# Mutating a minibinder against a serine/threonine protein phosphatase

The target was a serine/threonine protein phosphatase from Lachnospiraceae.

Target sequence: MDTDIFEQFPDRETFDKYWNENYQPVTYEDVREAFTDFVKSADGHIYLSDYEEKGLISREDFKENLSQEAQFTFEDGLTEVFYDKNPELYETAFALYEESKLTGKGDASVAQTFHETFRALYAEFLDRLYDEVLAAWQH

Starting binder sequence: GVVFSAEERELVRFVLEILLGMDPDLKLSPEQLAEVVAETKKLFAKYGDDKESRRKVKREARKRIRELQ

The predicted pose of the binder on its target:
Amino acid sequence: MDTDIFEQFPDRETFDKYWNENYQPVTYEDVREAFTDFVKSADGHIYLSDYEEKGLISREDFKENLSQEAQFTFEDGLTEVFYDKNPELYETAFALYEESKLTGKGDASVAQTFHETFRALYAEFLDRLYDEVLAAWQH
Amino acid sequence: GVVFSAEERELVRFVLEILLGMDPDLKLSPEQLAEVVAETKKLFAKYGDDKESRRKVKREARKRIRELQ
């Protein structure tokens, strides 16, 4: 365990400053091929709940009714890209989170910056993916 | 608290990484954490620990955590 890292980041404000100075933005283009390849190969690989056979899915239905397999695939893919571009930020955020969960030291809310960023990217990327799926499906 | 062996600490790290990805405020009681860690160990024994197997283990562990909520 690297106690210097835990001593450097005693609270969320300190971690957020570090984050803002070092975050390398993840963009849709970073995940686009993986997401679209999964969907395009998914005549049998994506389980969209009750809407798979209807042929027309609203944006809201697409985002809210993805199968668990699709949700896992997209979330895991986003996590991999995030880690690949931001390995030190990820490891630092996790070390602080882990210390808090296992020992009660520190402030677990430092992990909220990661979570909020991840959820916002995921929501945006699902919107972008929907547009590509709709366009492809209409042909 | 709970004392983990070196092997168990690697499994705890794996589970905590899953929790962080799901929701950093998500709480598991010590008993629930131990249950997920034990399940994760069984899943690794079943599937193996290569990259594809770790993804399957991660997926099943996420399902288990959701069930405990």
């Amino acid at each position: 365990m690297d106690t210097d890292i835990f001593e450097q980041f005693p609270d969320r404000e300190t971690f957020d400053k570090y984050w803002n100075e070092n975050y390398q933005p993840v963009t849709y283009e970073d995940v686009r091929e993986a997401f679209t390849d999964f969907v395009k190969s998914a005549d049998g690989h994506i389980y969209l709940s009750d809407y798979e056979e209807k042929g027309l899915i609203s944006r809201e239905d697409f985002k809210e009714n993805l199968s668990q397999e699709a949700q896992f695939t997209f979330e895991d893919g986003l996590t991999e890209v995030f880690y690949d571009k931001n390995p030190e930020l990820y490891e630092t955020a996790f070390a602080l989170y882990e210390e808090s969960k296992l020992t009660g030291k520190g402030d677990a809310s430092v992990a909220q910056t990661f979570h909020e960023t991840f959820r916002a990217l995921y929501a945006e990327f699902l919107d972008r993916l929907y547009d590509e799926v709709l366009a492809a499906w209409q042909h | 608290g709970v004392v983990f062996s070196a092997e168990e600490r690697e499994l705890v790290r794996f589970v905590l990484e899953i929790l962080l990805g799901m929701d950093p405020d998500l709480k598991l009681s010590p008993e629930q954490l131990a249950e997920v860690v034990a399940e994760t160990k069984k899943l690794f024994a079943k599937y193996g620990d290569d990259k594809e197997s770790r993804r399957k283990v991660k997926r099943e562990a996420r399902k288990r955590i959701r069930e405990l909520q």

Every structure and binding outcome here came from prediction, not measurement.

## 1. D23E

The starting binder was the first template, and its loop residue D23 only grazed target H115. For the D23E variant, the predicted affinity held steady. The longer glutamate found no lasting partner, and the template was kept.

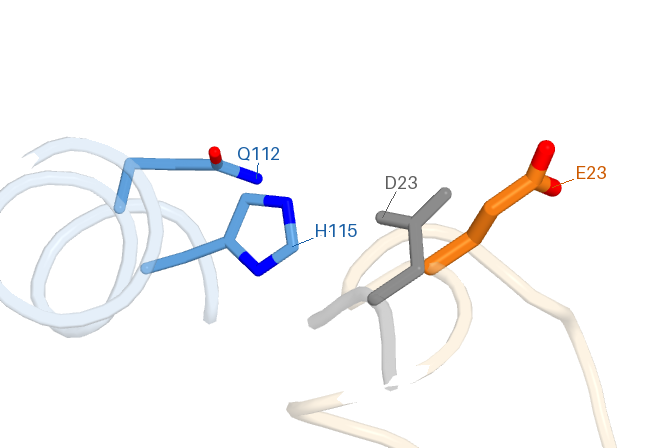
D23E, with the old side chain in gray, the new one in orange, and target Q112 and H115 in blue. Throughout, dashed lines are the polar contacts of just the one model drawn; a bond that most other predictions lack is treated as absent in the text.

## 2. E17D

E17D shortened a helix 1 residue that lay against target F94. The variant was predicted to bind about as strongly as the template, which was retained. Aspartate kept that contact and hydrogen-bonded to target Y90, perhaps offsetting lost packing between binder L20 and target F114.

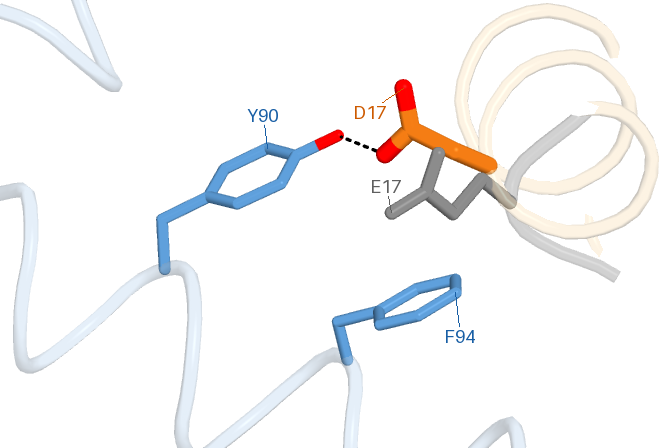
E17D beside target Y90 and F94.

## 3. G21E and R66W

G21E replaced a helix 1 glycine that skimmed target H115 and R119, and R66W a helix 3 arginine that brushed target Q68 and Q71. In simulations of the complex, the variant bound far more favorably and became the template.

Binder E21 packed against target T79 and hydrogen-bonded to Y90, while binder W66 made no stable contact. Binder R13 also switched its salt bridge from target E91 to E98. The contacts suggested a role for the new glutamate, but neither mutation was tested alone.

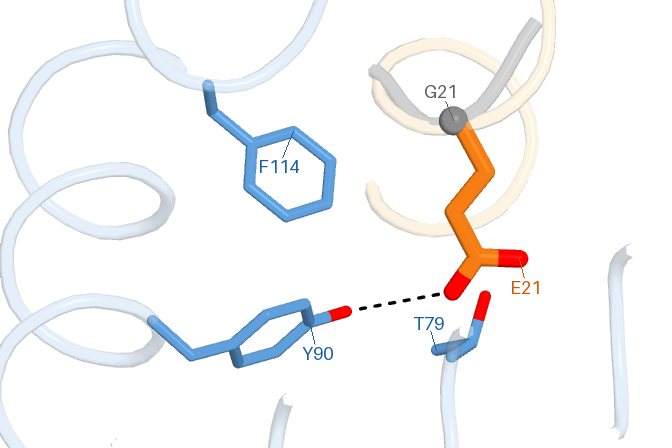
G21E with target T79, Y90 and F114.

## 4. L16V

L16V altered a helix 1 leucine resting on target F94, Y97, E98 and K101. The predicted affinity declined sharply, and leucine stayed. The variant could not be placed reliably on the target, so contacts offered no explanation; the shorter, β-branched valine may have lacked the necessary reach.

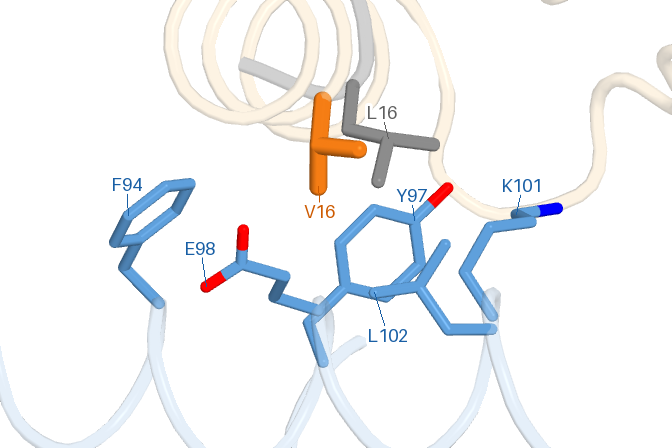
L16V with target F94, Y97, E98, K101 and L102.

## 5. L20M

L20M changed the helix 1 residue nestled against target F94, Y97, A111 and F114. When binding was computed, the variant bound more strongly than the template and replaced it. Methionine gave up target A111 but added Y90 and A93, suggesting that its flexible, unbranched chain fitted this largely aromatic patch better.

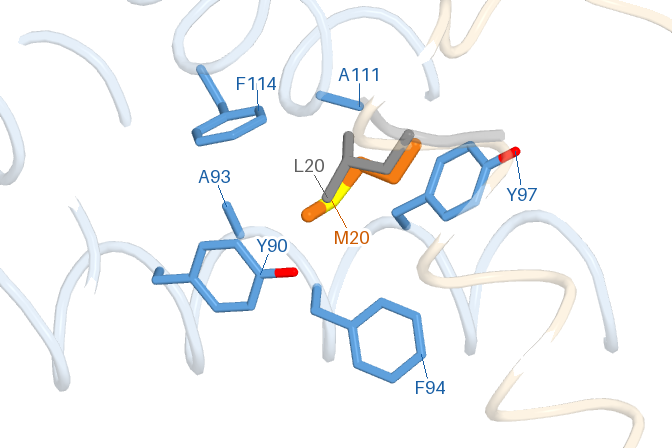
L20M among target Y90, A93, F94, Y97, A111 and F114.

## 6. E21F

E21F removed the helix 1 glutamate that packed against and hydrogen-bonded to target Y90. In the modelled complex, the variant bound less favorably and was set aside. The ring touched target T79, Y90, F114 and F118 but could not supply the hydrogen bond, and binder R13 swung from target E98 back to E91. Either change may have outweighed the added packing.

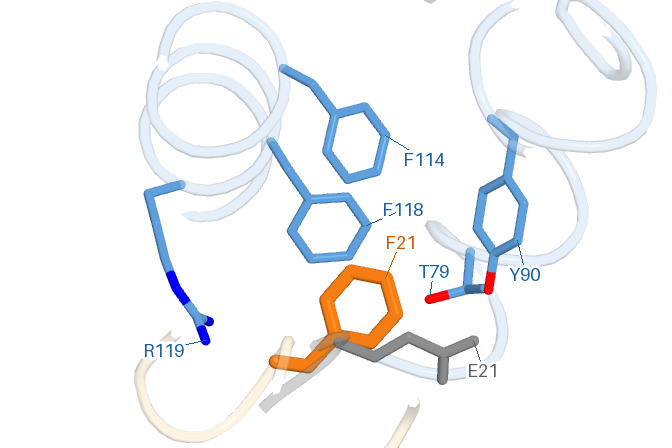
E21F with target T79, Y90, F114, F118 and R119.

## 7. L16A

L16A truncated the helix 1 leucine, which in this template spanned target F94, Y97, E98, K101 and L102. The computed affinity fell steeply, so the template stood. Alanine reached only target F94. Since alanine favors helices, lost packing was a likelier cause than a weakened helix.

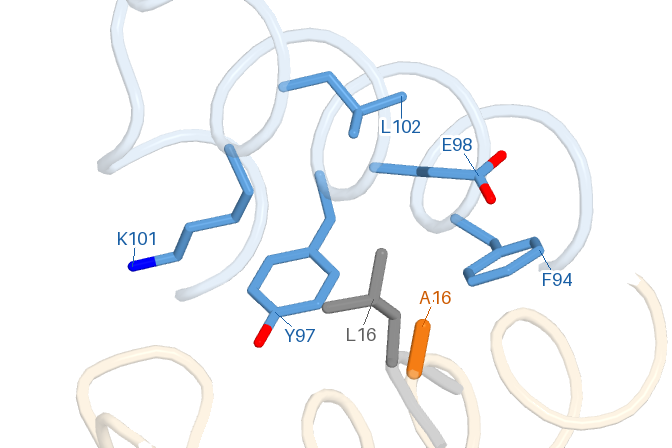
L16A facing target F94, Y97, E98, K101 and L102.

## 8. E17R

E17R reversed the charge of a helix 1 residue that touched target Y90 and F94 and hydrogen-bonded to the former. The variant was predicted to bind more strongly and was carried forward as the template. Arginine stayed against target F94 and formed a salt bridge with E91, probably replacing repulsion with attraction. Binder R13 also gained packing against target F94, and binder E21 against target F114.

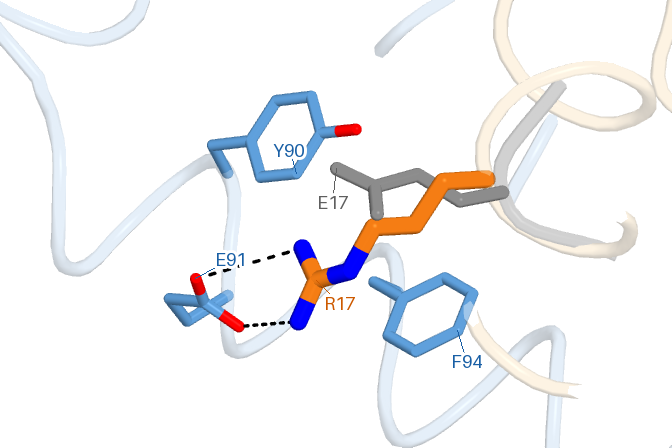
E17R beside target Y90, E91 and F94.

## 9. V2I

V2I enlarged a binder loop residue that had no persistent target contact. In simulations, the variant bound about as favorably as the template and was not adopted. Isoleucine likewise stayed clear of the interface.

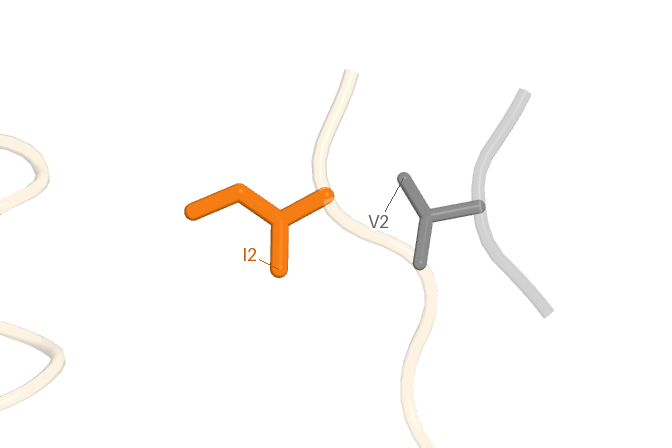
V2I, with the old binder superimposed on the new pose and no target residue near enough to draw.

## 10. R55M

R55M removed a helix 3 charge that paired with target D76. The predicted affinity held steady, and arginine was kept. Methionine still lay against D76, while new salt bridges from binder K51 and R62 to target E80 and D76, respectively, may have compensated.

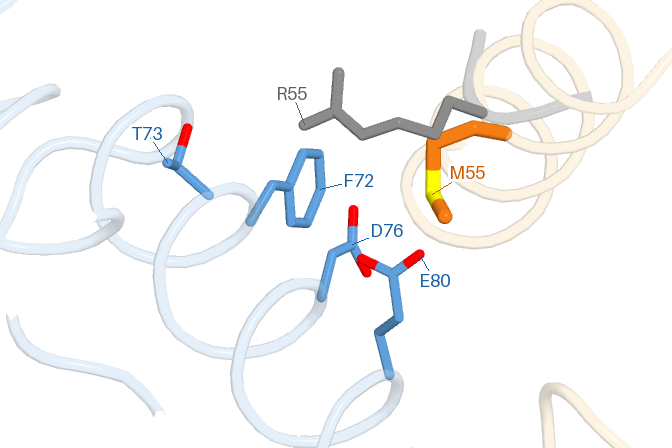
R55M with target F72, T73, D76 and E80.

## 11. R13H and L16Y

R13H and L16Y changed adjacent turns of helix 1. The arginine had touched target F94 and formed a salt bridge with E98; the leucine had covered target F94, Y97 and E98. Computed binding was about as strong as for the template, which remained.

Histidine hydrogen-bonded to target E98, and tyrosine extended the leucine's contacts to target K101 and L102. Binder position 16 thus appeared to tolerate a larger residue, at least in this pairing.

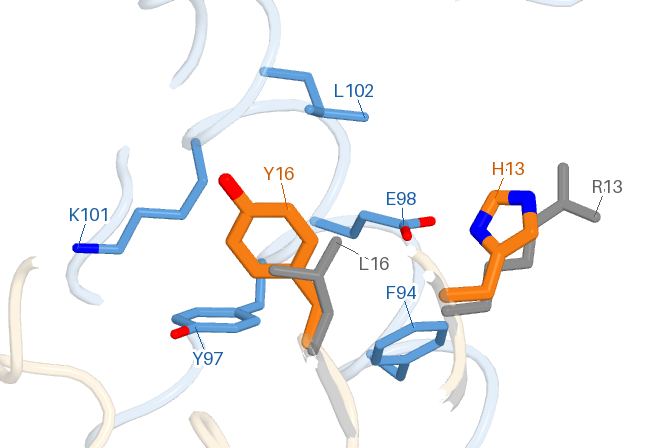
L16Y and R13H against target F94, Y97, E98, K101 and L102.

## 12. V2I and M20F

V2I, in the loop away from the interface, was combined with M20F, where methionine contacted target Y90, A93, F94, Y97 and F114. The modelled variant bound about as favorably as the template, and neither mutation was kept. Phenylalanine held the same patch and added packing and a backbone hydrogen bond to target H115. Packing lost by binder R13, L16 and E21 may have cancelled that gain.

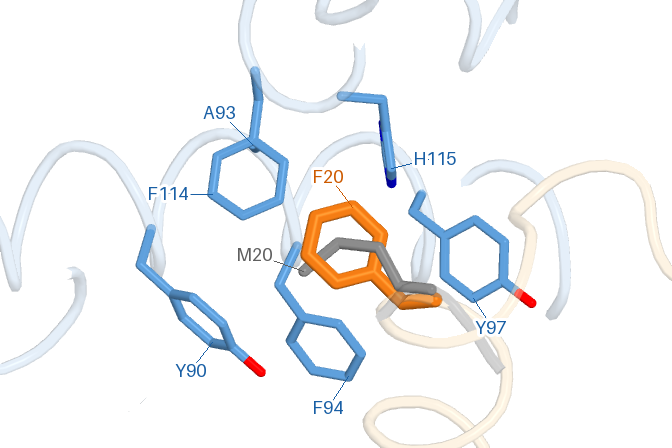
M20F among target Y90, A93, F94, Y97, F114 and H115.

## 13. L26M

L26M exchanged a loop leucine that just brushed target K101. The expected affinity scarcely moved, leaving the template in place. Methionine made the same glancing contact, consistent with a peripheral position.

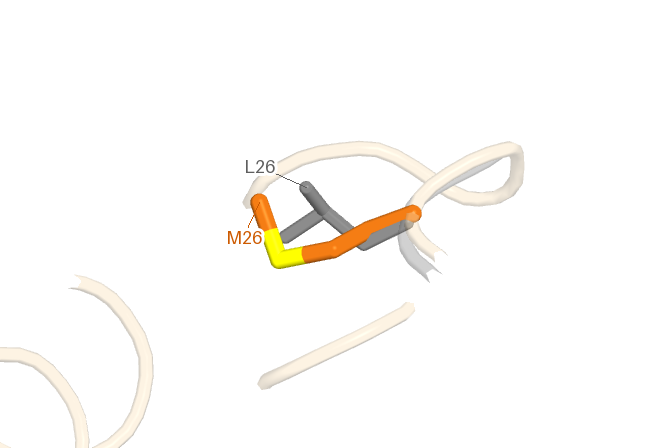
L26M, with no target residue close enough to show.

## 14. R13K

R13K replaced the helix 1 arginine that lay on target F94 and paired with E98. The variant was predicted to bind about as strongly as the template and was not retained. Lysine packed against both residues without the salt bridge, suggesting that this bridge was dispensable.

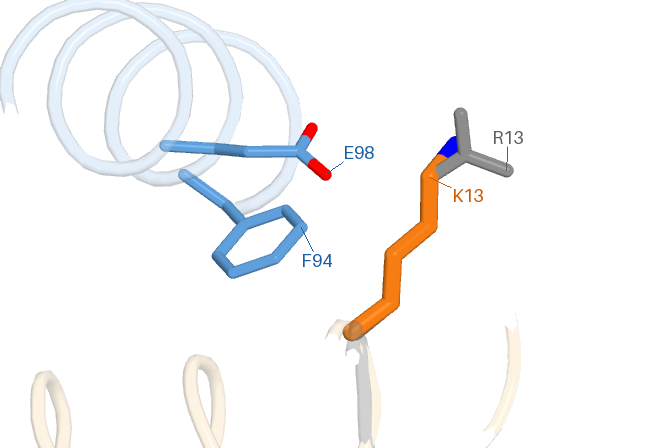
R13K beside target F94 and E98.

## 15. R59Y and R62K

R59Y and R62K altered helix 3 arginines that touched target F72 and formed salt bridges with target E69 and E75, respectively. In simulations, binding was about as favorable as before, and the template was unchanged. Lysine preserved its predecessor's contacts, while tyrosine lost the bridge but packed against target Q68 and F72. A new bridge from binder K51 to target E80 may have helped balance the exchange.

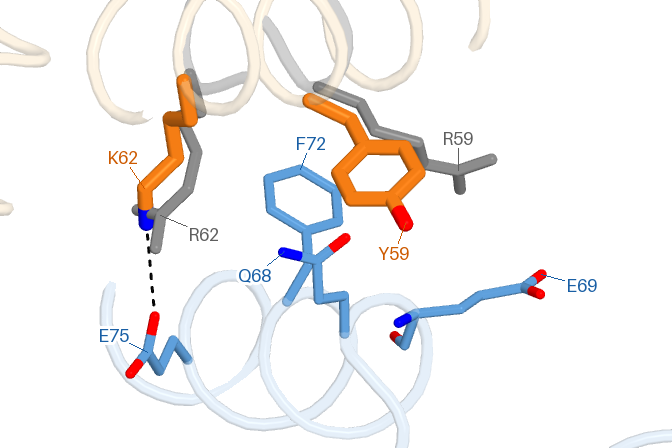
R59Y and R62K with target Q68, E69, F72 and E75.

## 16. M20V

M20V substituted valine for the helix 1 methionine seated among target Y90, A93, F94, Y97 and F114. The predicted affinity dropped greatly, and methionine stayed.

Valine gained target A111 and a backbone hydrogen bond to H115 but missed Y90 and A93, and binder R13 and L16 both lost target F94. It was probably too short for the site, unsettling the neighboring packing.

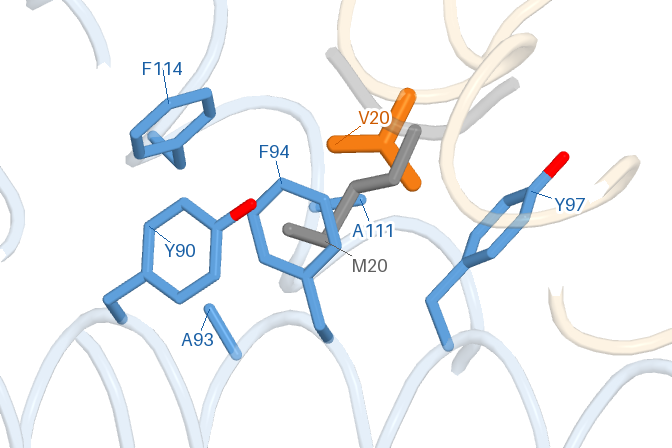
M20V among target Y90, A93, F94, Y97, A111 and F114.

## 17. L19M and M20F

L19M changed a helix 1 leucine touching target Y97, and M20F the adjacent methionine in the aromatic patch. When modelled, the variant bound about as strongly as the template, which was kept. Binder M19 only grazed target Y97, while phenylalanine retained methionine's partners, again suggesting room for a ring at position 20.

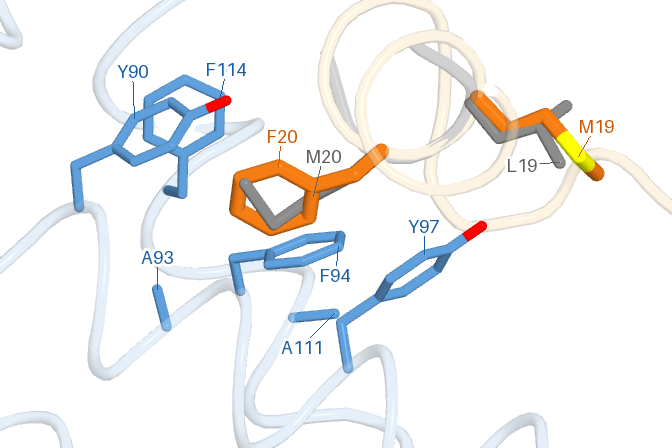
M20F and L19M with target Y90, A93, F94, Y97, A111 and F114.

## 18. D25Q

D25Q neutralized a loop aspartate hydrogen-bonded to target Q112. In the simulated complex, the variant bound about as favorably as the template and was not adopted. Glutamine simply rested against Q112, implying that the hydrogen bond contributed little.

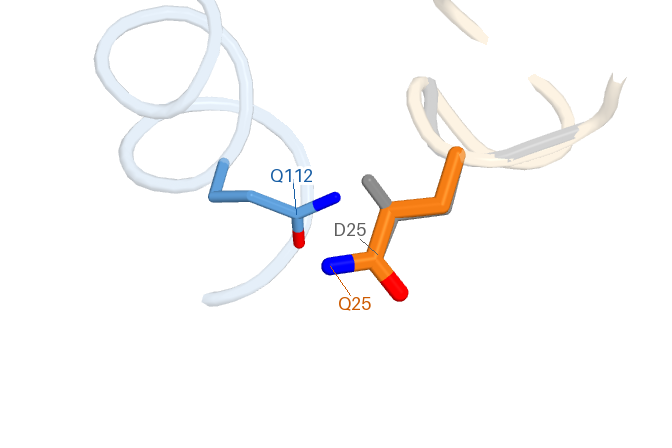
D25Q beside target Q112.

## 19. R13H and D25S

R13H replaced the helix 1 arginine contacting target F94 and E98, and D25S the loop aspartate bonded to target Q112. The predicted affinity held steady, and the template stood. Histidine hydrogen-bonded to target E98 and serine hardly reached Q112, so neither original side chain seemed essential.

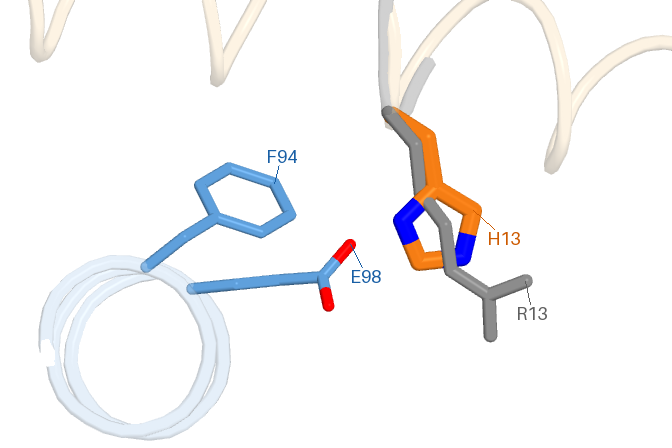
R13H with target F94 and E98.

## What the predictions favored

The best design carried G21E, R66W, L20M and E17R, and was predicted to bind far better than the starting binder, with a confidently modelled interface.

Final binder sequence: GVVFSAEERELVRFVLRILMEMDPDLKLSPEQLAEVVAETKKLFAKYGDDKESRRKVKREARKRIWELQ

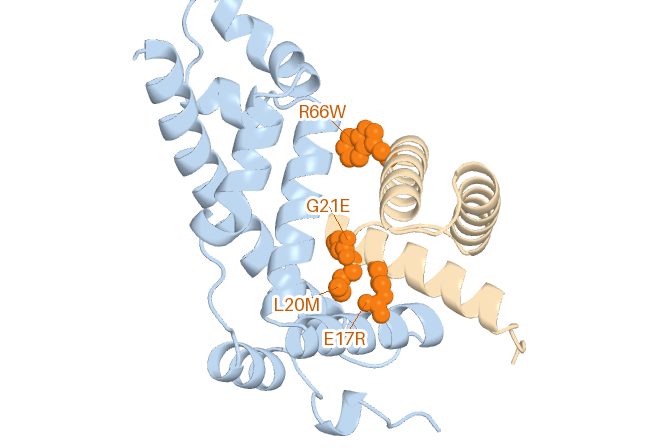
The final complex, with the target in pale blue, the binder in pale orange and side chains that differ from the start as orange spheres.

The predictions favored substantial hydrophobic side chains on binder helix 1, facing target F94 and Y97. Position 16 suited leucine, or tyrosine when paired with R13H. Position 20 preferred methionine to leucine, with phenylalanine comparable to methionine in double mutants. Beside this core, the models favored arginine at 17, opposite target E91, and glutamate at 21, hydrogen-bonded to target Y90, although the gain from G21E was never separated from R66W.

On binder helix 3, basic residues at 55, 58, 59 and 62 met target E69, E75 and D76 around F72, but the substitutions tried there made little difference, as did those at position 13 and in the loops. The changes to avoid, by these predictions, were valine or alanine at 16, valine at 20 and phenylalanine at 21.